A tyrosine on one helix of the phosphocarrier protein HPr from Collinsella marks the site this nanobody is modelled to bind. Around it lie aliphatic side chains and a loop carrying both positive and negative charge.

Target sequence: MVEFTKTIKDPLGLHARPVALLYDIIAKHRSDVSVSIGDRHTDGRDVIGLMALCGECGEDIVFRVSGVDEASCVTSIRNLSL

Starting nanobody: QLQLQESGPGLVKPSETLSLTCTVSGGSTDWSKYLWGWIRQPPGKGLEWIGHIRGGDNTYYNPSLENRVTISVDTSKNQFSLKLSSVTAADTAVYYCARVDIDVDEGYLELYRGQGTLVTVSS

Predicted complex (target, then binder):
């Protein structure tokens, strides 16, 4: 299991476009992904949950990734521009 | 224009299986292109994502529902379905079916849902 943080840099926050990109990465991997902003939590495959996080510019997203391909999944998420 | 219509019994007895069908018309039914999902809203509470299916067998089920969920597609009838087993009063809610369009190349995510149907779990 790998846990890491990304700060949201997009002035519009975690809106539909970055959510779509994040979901696409997660859906292509076998690893389980947990996504958190403060006390708001969701499974990374829960599309409504990702939107409901309502991440704003400057907030920190915590990712928890676990699975057989976790290293590849982590790399792909780290490279995503949020 | 896309239309999603929920159908199924409005009353289910405790411990039985809640079964709903969503009939899709007026839009694309490329089952592998979109996510086809179920949402519920218990009285006085927020929306809960139950799960979804893509391509007939690629499923995600909300773990909070403790493996009680099955979502499937009937391509010959342009329908997809929800089965929720071992229901209790806590499963009383308005249930919605939905199609989620995700297009990473165009950079958008859109959710289309039906009108919803109330399902009551009562003895």
């Amino acid at each position: 299991m790998v846990e890491f943080t990304k700060t949201i840099k997009d002035p519009l926050g975690l809106h539909a476009r970055p959510v779509a990109l994040l979901y696409d990465i997660i859906a292509k991997h076998r690893s389980d992904v947990s996504v958190s902003i403060g006390d708001r939590h969701t499974d990374g495959r829960d599309v409504i949950g990702l939107m409901a996080l309502c991440g704003e510019c400057g907030e920190d997203i915590v990712f928890r990734v676990s699975g057989v391909d976790e290293a590849s999944c982590v790399t792909s998420i780290r490279n995503l521009s949020l | 224009q896309l239309q999603l219509q929920e159908s199924g019994p409005g009353l289910v007895k405790p411990s039985e299986t809640l079964s709903l069908t969503c009939t899709v018309s007026g839009g694309s039914t490329d089952w592998s292109k979109y996510l086809w999902g179920w949402i519920r809203q218990p009285p006085g509470k927020g929306l809960e994502w139950i799960g979804h299916i893509r391509g007939g067998d690629n499923t995600y089920y909300n773990p909070s529902l403790e493996n009680r969920v099955t979502i499937s597609v009937d391509t010959s009838k342009n329908q997809f379905s929800l089965k929720l087993s071992s229901v209790t009063a806590a499963d009383t809610a308005v249930y919605y079916c939905a199609r989620v369009d995700i297009d990473v190349d165009e950079g958008y995510l859109e959710l289309y849902r039906g009108q919803g149907t109330l399902v009551t779990v009562s003895s």

Every structure and outcome here is a computed prediction, with no affinity measurement behind it. Residues are numbered sequentially along each chain, not by an antibody scheme.

At the start, the nanobody's Leu35, His52 and Ile102 surround HPr's Tyr23, while its framework residues Ile39 and Trp49 join Leu111 against HPr's Ile48. Each step makes swaps in the parent, the best nanobody so far.

## Step 1: positions 102 and 107

CDR3 receives leucine in place of Ile102, which rests on HPr's Ala20 and Tyr23, and serine in place of Gly107, which grazes HPr's Arg17. The pair scores below the parent. No reliable pose emerges, so neither swap can be singled out.

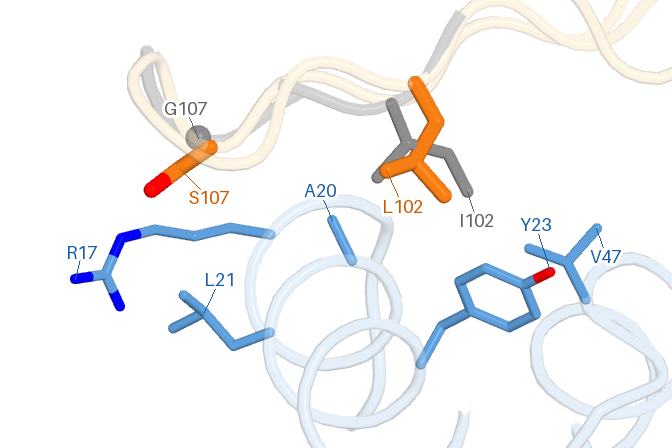
Leucine at 102 and serine at 107 near HPr's Arg17, Ala20 and Tyr23, with old side chains gray, new ones orange and target residues blue. In every panel, a dashed line is a polar contact in that particular model; the text follows the consensus of the predictions, so the two can differ.

## Step 2: positions 60 and 108

Phenylalanine in place of Tyr60 alters a CDR2 contact with HPr's Asp43, Arg45 and Asp46. With it comes isoleucine in place of Tyr108, a CDR3 residue just reaching HPr's Ala20. Together they are predicted to diminish binding. The pose is uncertain, but a ring without its hydroxyl may suit those charged neighbours poorly.

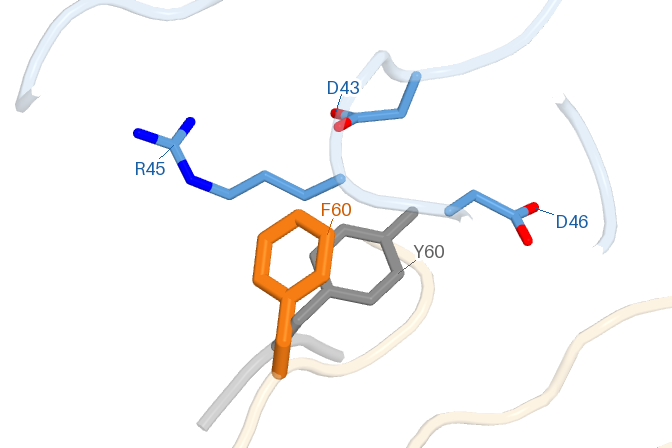
Phenylalanine at 60 beside HPr's Asp43, Arg45 and Asp46.

## Step 3: positions 104 and 109

CDR3 takes tryptophan in place of Val104, which lies against HPr's Leu21 and Asp24, and phenylalanine in place of Leu109, which meets HPr's Val47. This is a poorer predicted binder. It cannot be placed confidently, perhaps because the rings crowd the helices.

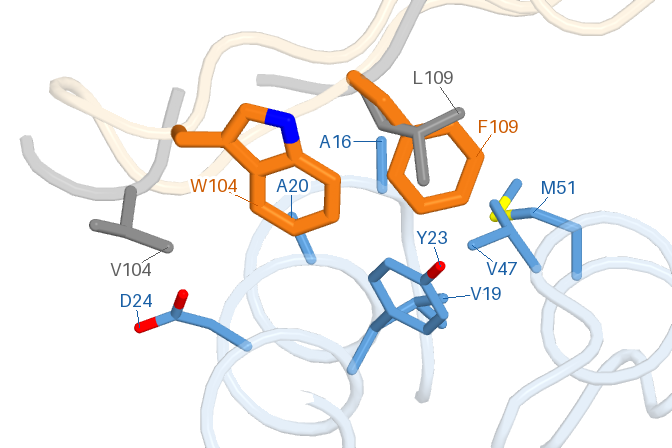
Tryptophan at 104 and phenylalanine at 109 near HPr's Asp24 and Val47.

## Step 4: positions 104 and 108

Isoleucine in place of Val104 adds a carbon beside HPr's Leu21 and Asp24, and arginine in place of Tyr108 adds charge near HPr's Ala20. The variant scores about level with the parent, which is retained. Ile104 keeps valine's contacts and adds HPr's Ala20, which Arg108 only brushes. The swaps could be neutral or could cancel out.

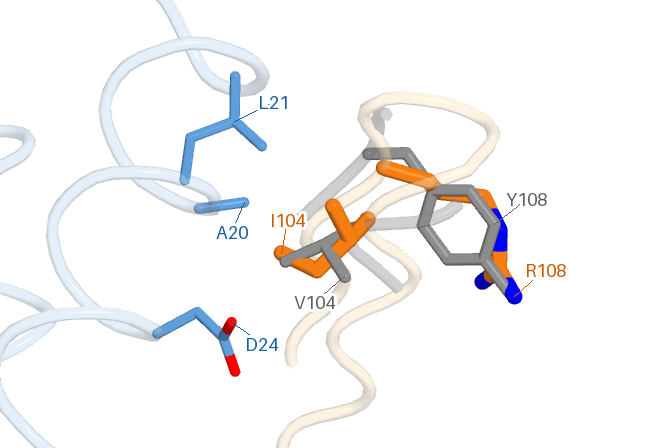
Isoleucine at 104 and arginine at 108 with HPr's Ala20, Leu21 and Asp24.

## Step 5: position 104

Now isoleucine in place of Val104 comes alone, at the same contact with HPr's Leu21 and Asp24. It scores below the parent and lacks a dependable pose. Arg108 therefore seems to offset a cost in step 4, though its faint contact does not explain how.

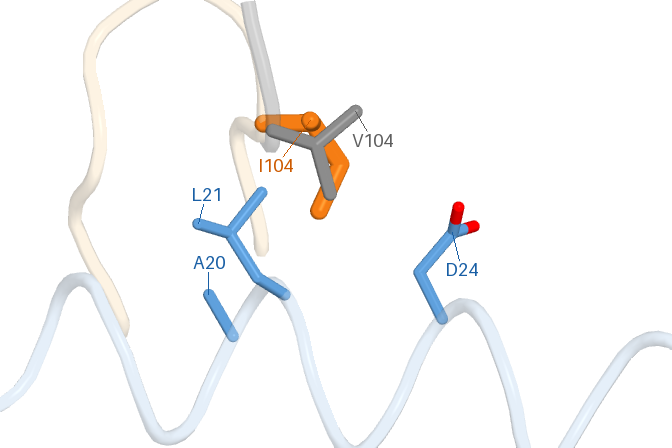
Isoleucine at 104 beside HPr's Ala20, Leu21 and Asp24.

## Step 6: positions 104 and 108

Leucine in place of Val104, against HPr's Leu21 and Asp24, accompanies tryptophan in place of Tyr108, at the edge of HPr's Ala20. Predicted binding diminishes. The complex is unresolved, but leucine, like isoleucine, may be too large here.

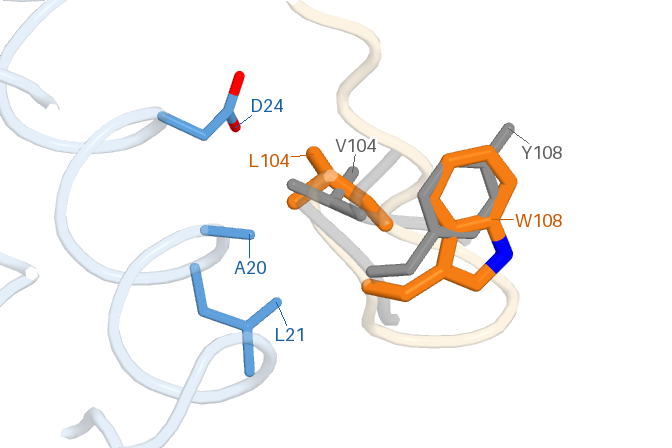
Leucine at 104 and tryptophan at 108 with HPr's Ala20, Leu21 and Asp24.

## Step 7: positions 107 and 109

This variant has tryptophan in place of Gly107, which skims HPr's Arg17, and aspartate in place of Leu109, which leans on HPr's Val47. It is a poorer predicted binder, with no trustworthy pose. Burying a carboxylate or losing glycine's flexibility could each be responsible.

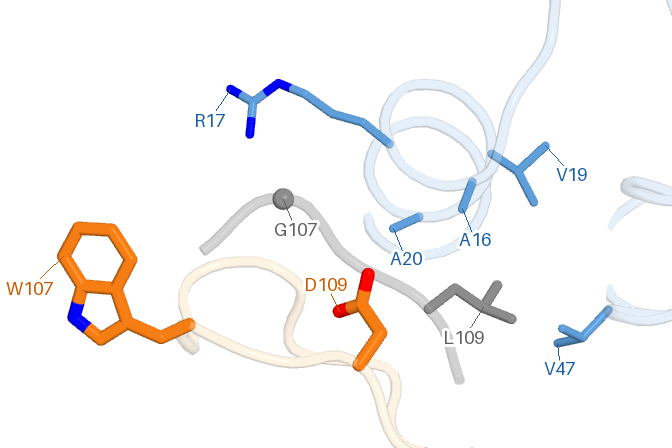
Tryptophan at 107 and aspartate at 109, laid onto the parent's pose near HPr's Arg17 and Val47.

## Step 8: positions 104 and 109

Glutamate in place of Val104 changes the contact with HPr's Leu21 and Asp24, and methionine in place of Leu109 changes that with HPr's Val47. The result scores below the parent. Its placement is doubtful, though repulsion between glutamate and HPr's Asp24 is plausible.

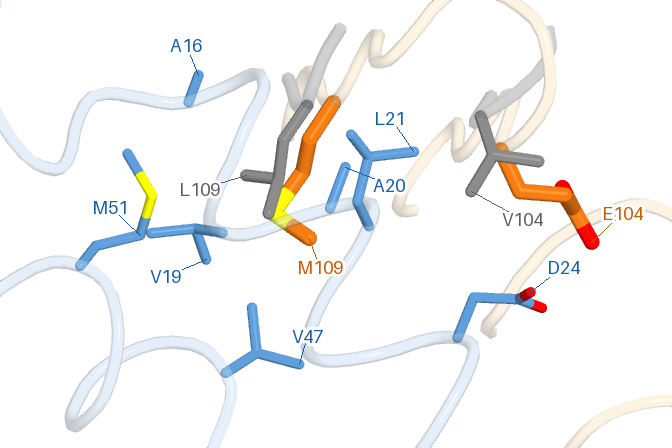
Glutamate at 104 and methionine at 109 near HPr's Leu21, Asp24 and Val47.

## Step 9: position 104

Tyrosine in place of Val104 puts a ring where valine meets HPr's Leu21 and Asp24. The swap is predicted to diminish binding, and no clear pose remains. Every replacement tried here is larger than valine, which suggests limited room.

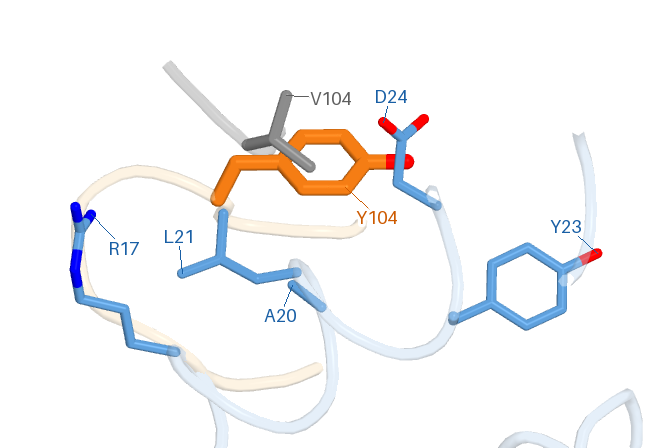
Tyrosine at 104, laid onto the parent's pose beside HPr's Leu21 and Asp24.

## Step 10: position 60

Phenylalanine in place of Tyr60, this time alone, removes just the hydroxyl from the side chain touching HPr's Asp43, Arg45 and Asp46. It scores below the parent. Although its pose is unreliable, the comparison suggests that this charged patch prefers a polar partner.

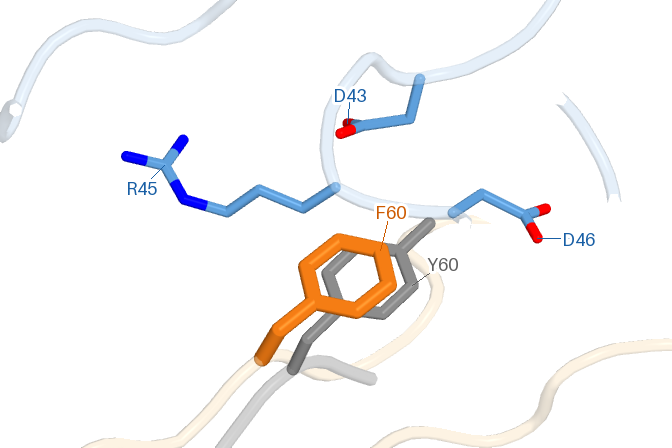
Phenylalanine at 60 with HPr's Asp43, Arg45 and Asp46.

## Step 11: positions 60 and 108

Glutamate in place of Tyr60, at that same charged patch, joins arginine in place of Tyr108, which grazes HPr's Ala20. The pair is predicted to boost binding, and both swaps pass into the new parent.

Glu60 lies against HPr's Arg45, forms a salt bridge with it and hydrogen-bonds to HPr's Tyr23. Arg108 hardly touches HPr's Ala20, while the nanobody's Leu109 gains contact with HPr's Met51. A carboxylate that pairs with a positive charge and also accepts a hydrogen bond is an attractive explanation, but this step cannot separate the two swaps.

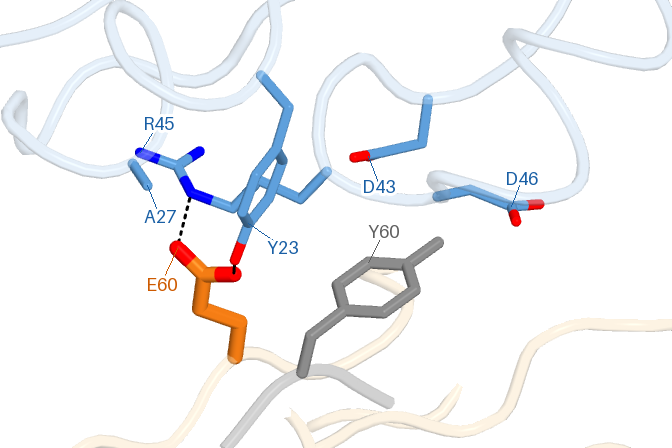
Glutamate at 60 with HPr's Tyr23 and Arg45.

## Step 12: positions 52 and 107

Methionine in place of His52 removes a CDR2 ring that contacts and hydrogen-bonds to HPr's Tyr23. Isoleucine in place of Gly107 adds bulk where glycine brushes HPr's Ala16 and Arg17. The variant scores far below the parent, without a credible pose. The lost hydrogen bond, a stiffer CDR3 or both may be to blame.

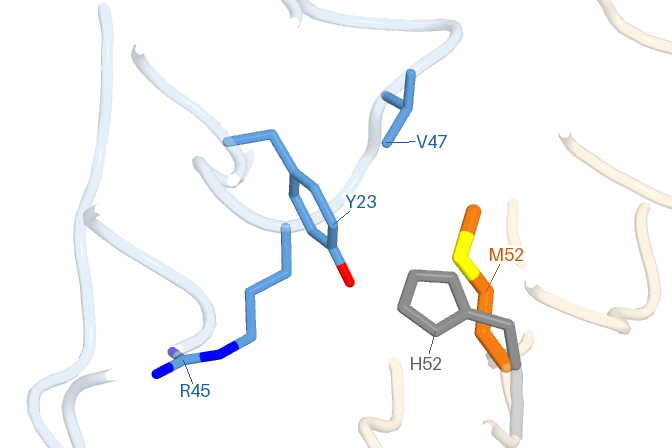
Methionine at 52, laid onto the parent's pose near HPr's Tyr23.

## Step 13: positions 35 and 60

Histidine in place of Leu35 changes CDR1's contact with HPr's Tyr23, and isoleucine in place of Glu60 removes the carboxylate linking HPr's Tyr23 and Arg45. A far poorer predicted binder results. Its contacts are uncertain, but isoleucine can make neither polar bond, and histidine may cover the ring less well than leucine.

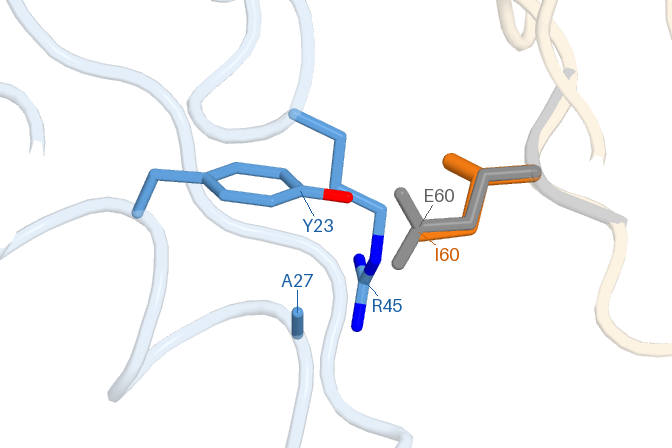
Isoleucine at 60, laid onto the parent's pose near HPr's Tyr23 and Arg45.

## Step 14: position 109

Lysine in place of Leu109 alters a side chain nestled among HPr's Val19, Val47 and Met51. Predicted binding diminishes sharply, and no firm pose is found. These nonpolar neighbours probably cannot compensate a charge for losing its water.

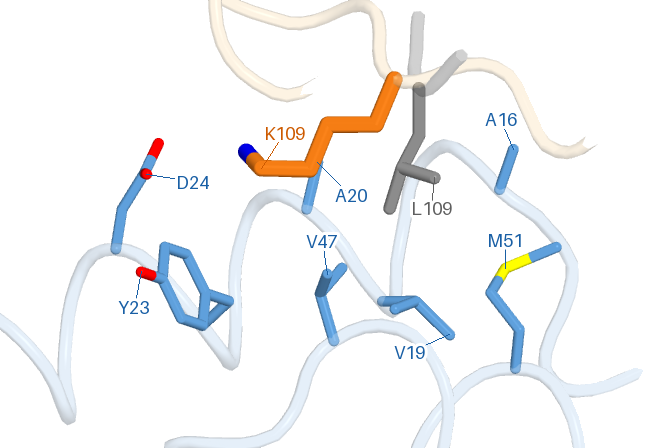
Lysine at 109 near HPr's Val19, Val47 and Met51.

## Step 15: position 107

Aspartate in place of Gly107 introduces an acid where the loop skims HPr's Ala16 and Arg17. It scores far below the parent. No convincing pose forms despite the nearby positive charge, so the loop may need glycine's small size or backbone freedom.

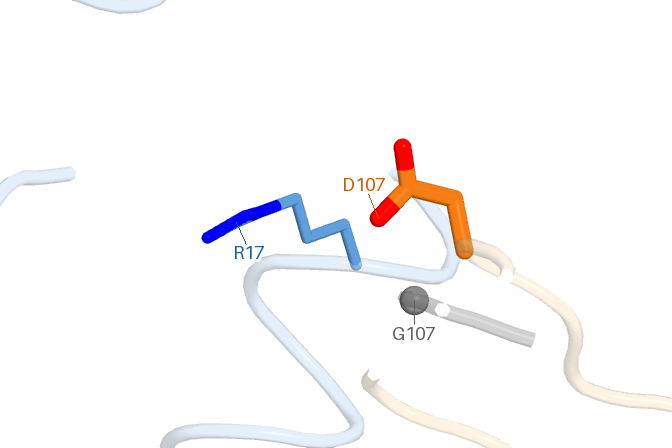
Aspartate at 107 near HPr's Arg17.

## Step 16: positions 107 and 109

Glutamine in place of Gly107, close to HPr's Ala16 and Arg17, comes with tyrosine in place of Leu109, which contacts HPr's Val19, Val47 and Met51. The swaps are predicted to diminish binding greatly. The geometry is unsettled, and crowding at either position is possible.

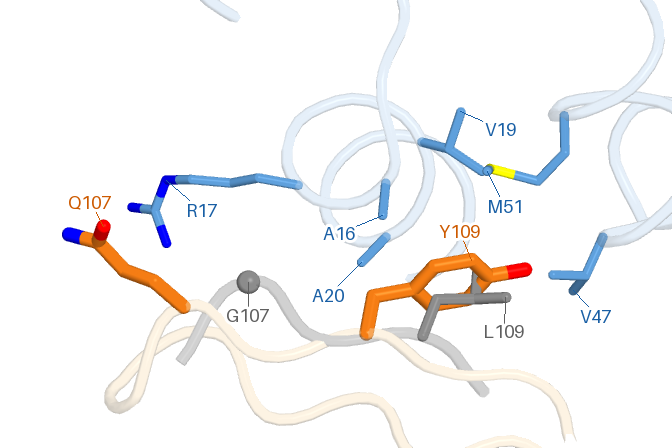
Glutamine at 107 and tyrosine at 109 near HPr's Arg17, Val47 and Met51.

## Step 17: position 109

Isoleucine in place of Leu109 moves one methyl branch in the side chain facing HPr's Val19, Val47 and Met51. The variant scores far above the parent and replaces it.

Ile109 keeps those contacts and adds HPr's Ala16 and Ala20, and the nanobody's Val104 now reaches that Ala20 too. Since size and hydrophobicity hardly change, shape is the likely cause: branching nearer the backbone seems to fit the surface formed by the small alanines.

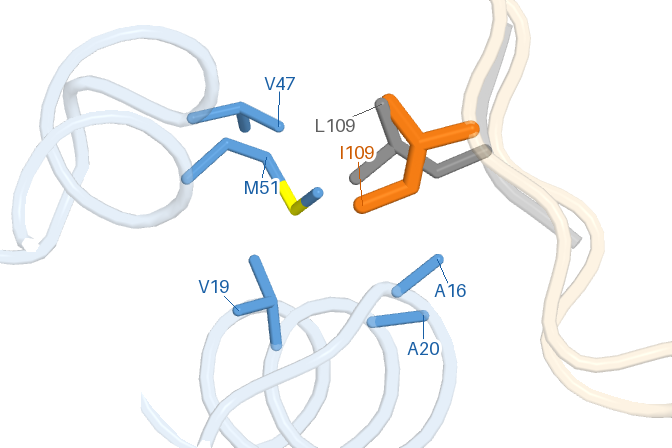
Isoleucine at 109 among HPr's Ala16, Val19, Ala20, Val47 and Met51.

## Step 18: positions 106 and 109

Serine in place of Glu106, a CDR3 residue grazing HPr's Arg17, accompanies leucine in place of Ile109, in the nonpolar patch just described. This is a far poorer predicted binder, so the parent stays. Ser106 keeps the glancing contact, whereas Leu109 loses HPr's Ala16 and Ala20. Given step 17, the return to leucine probably explains the drop, though serine's effect is not isolated.

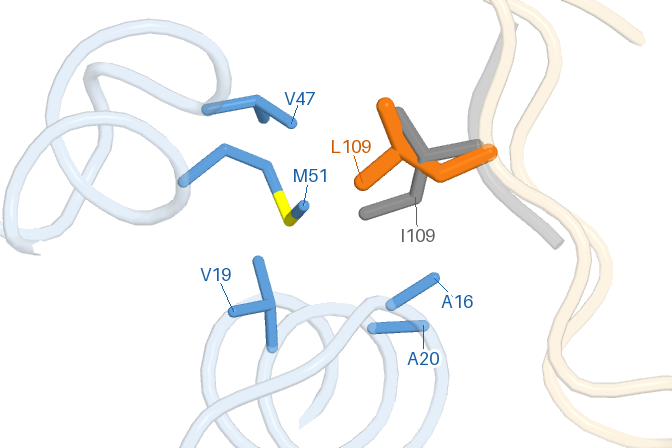
Leucine at 109 with HPr's Ala16, Val19, Ala20, Val47 and Met51.

## The resulting design

The best design comes from step 17 and carries Glu60, Arg108 and Ile109. It scores far above the start, and its interface is predicted with moderate confidence.

Final nanobody: QLQLQESGPGLVKPSETLSLTCTVSGGSTDWSKYLWGWIRQPPGKGLEWIGHIRGGDNTEYNPSLENRVTISVDTSKNQFSLKLSSVTAADTAVYYCARVDIDVDEGRIELYRGQGTLVTVSS

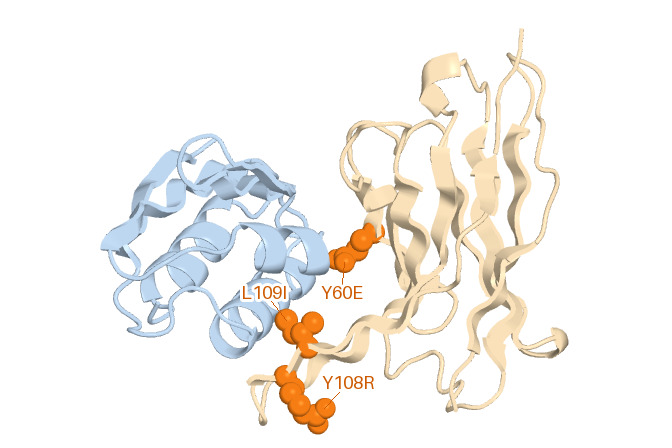
The final complex, with HPr pale blue, the nanobody pale orange and side chains that differ from the start as orange spheres.

The predictions favor a binder that surrounds HPr's Tyr23 with nonpolar side chains at 35 and 102 and hydrogen-bonding partners at 52 and 60. Glutamate at 60 also pairs with HPr's Arg45, although its benefit is seen only alongside the nanobody's Arg108. The clearest preference is for isoleucine at 109, against HPr's Ala16, Val19, Ala20, Val47 and Met51. The nanobody's Ile39 and Leu111 cover HPr's Ile48, and its Trp49 lies on the charged patch, but these positions are untested.

The predictions also favor keeping a compact valine at 104 and glycine at 107. They argue against nonpolar replacements at 60, extra bulk at 104 and charge at 109, and, less certainly because they appear only in paired swaps, against aromatic rings at 109.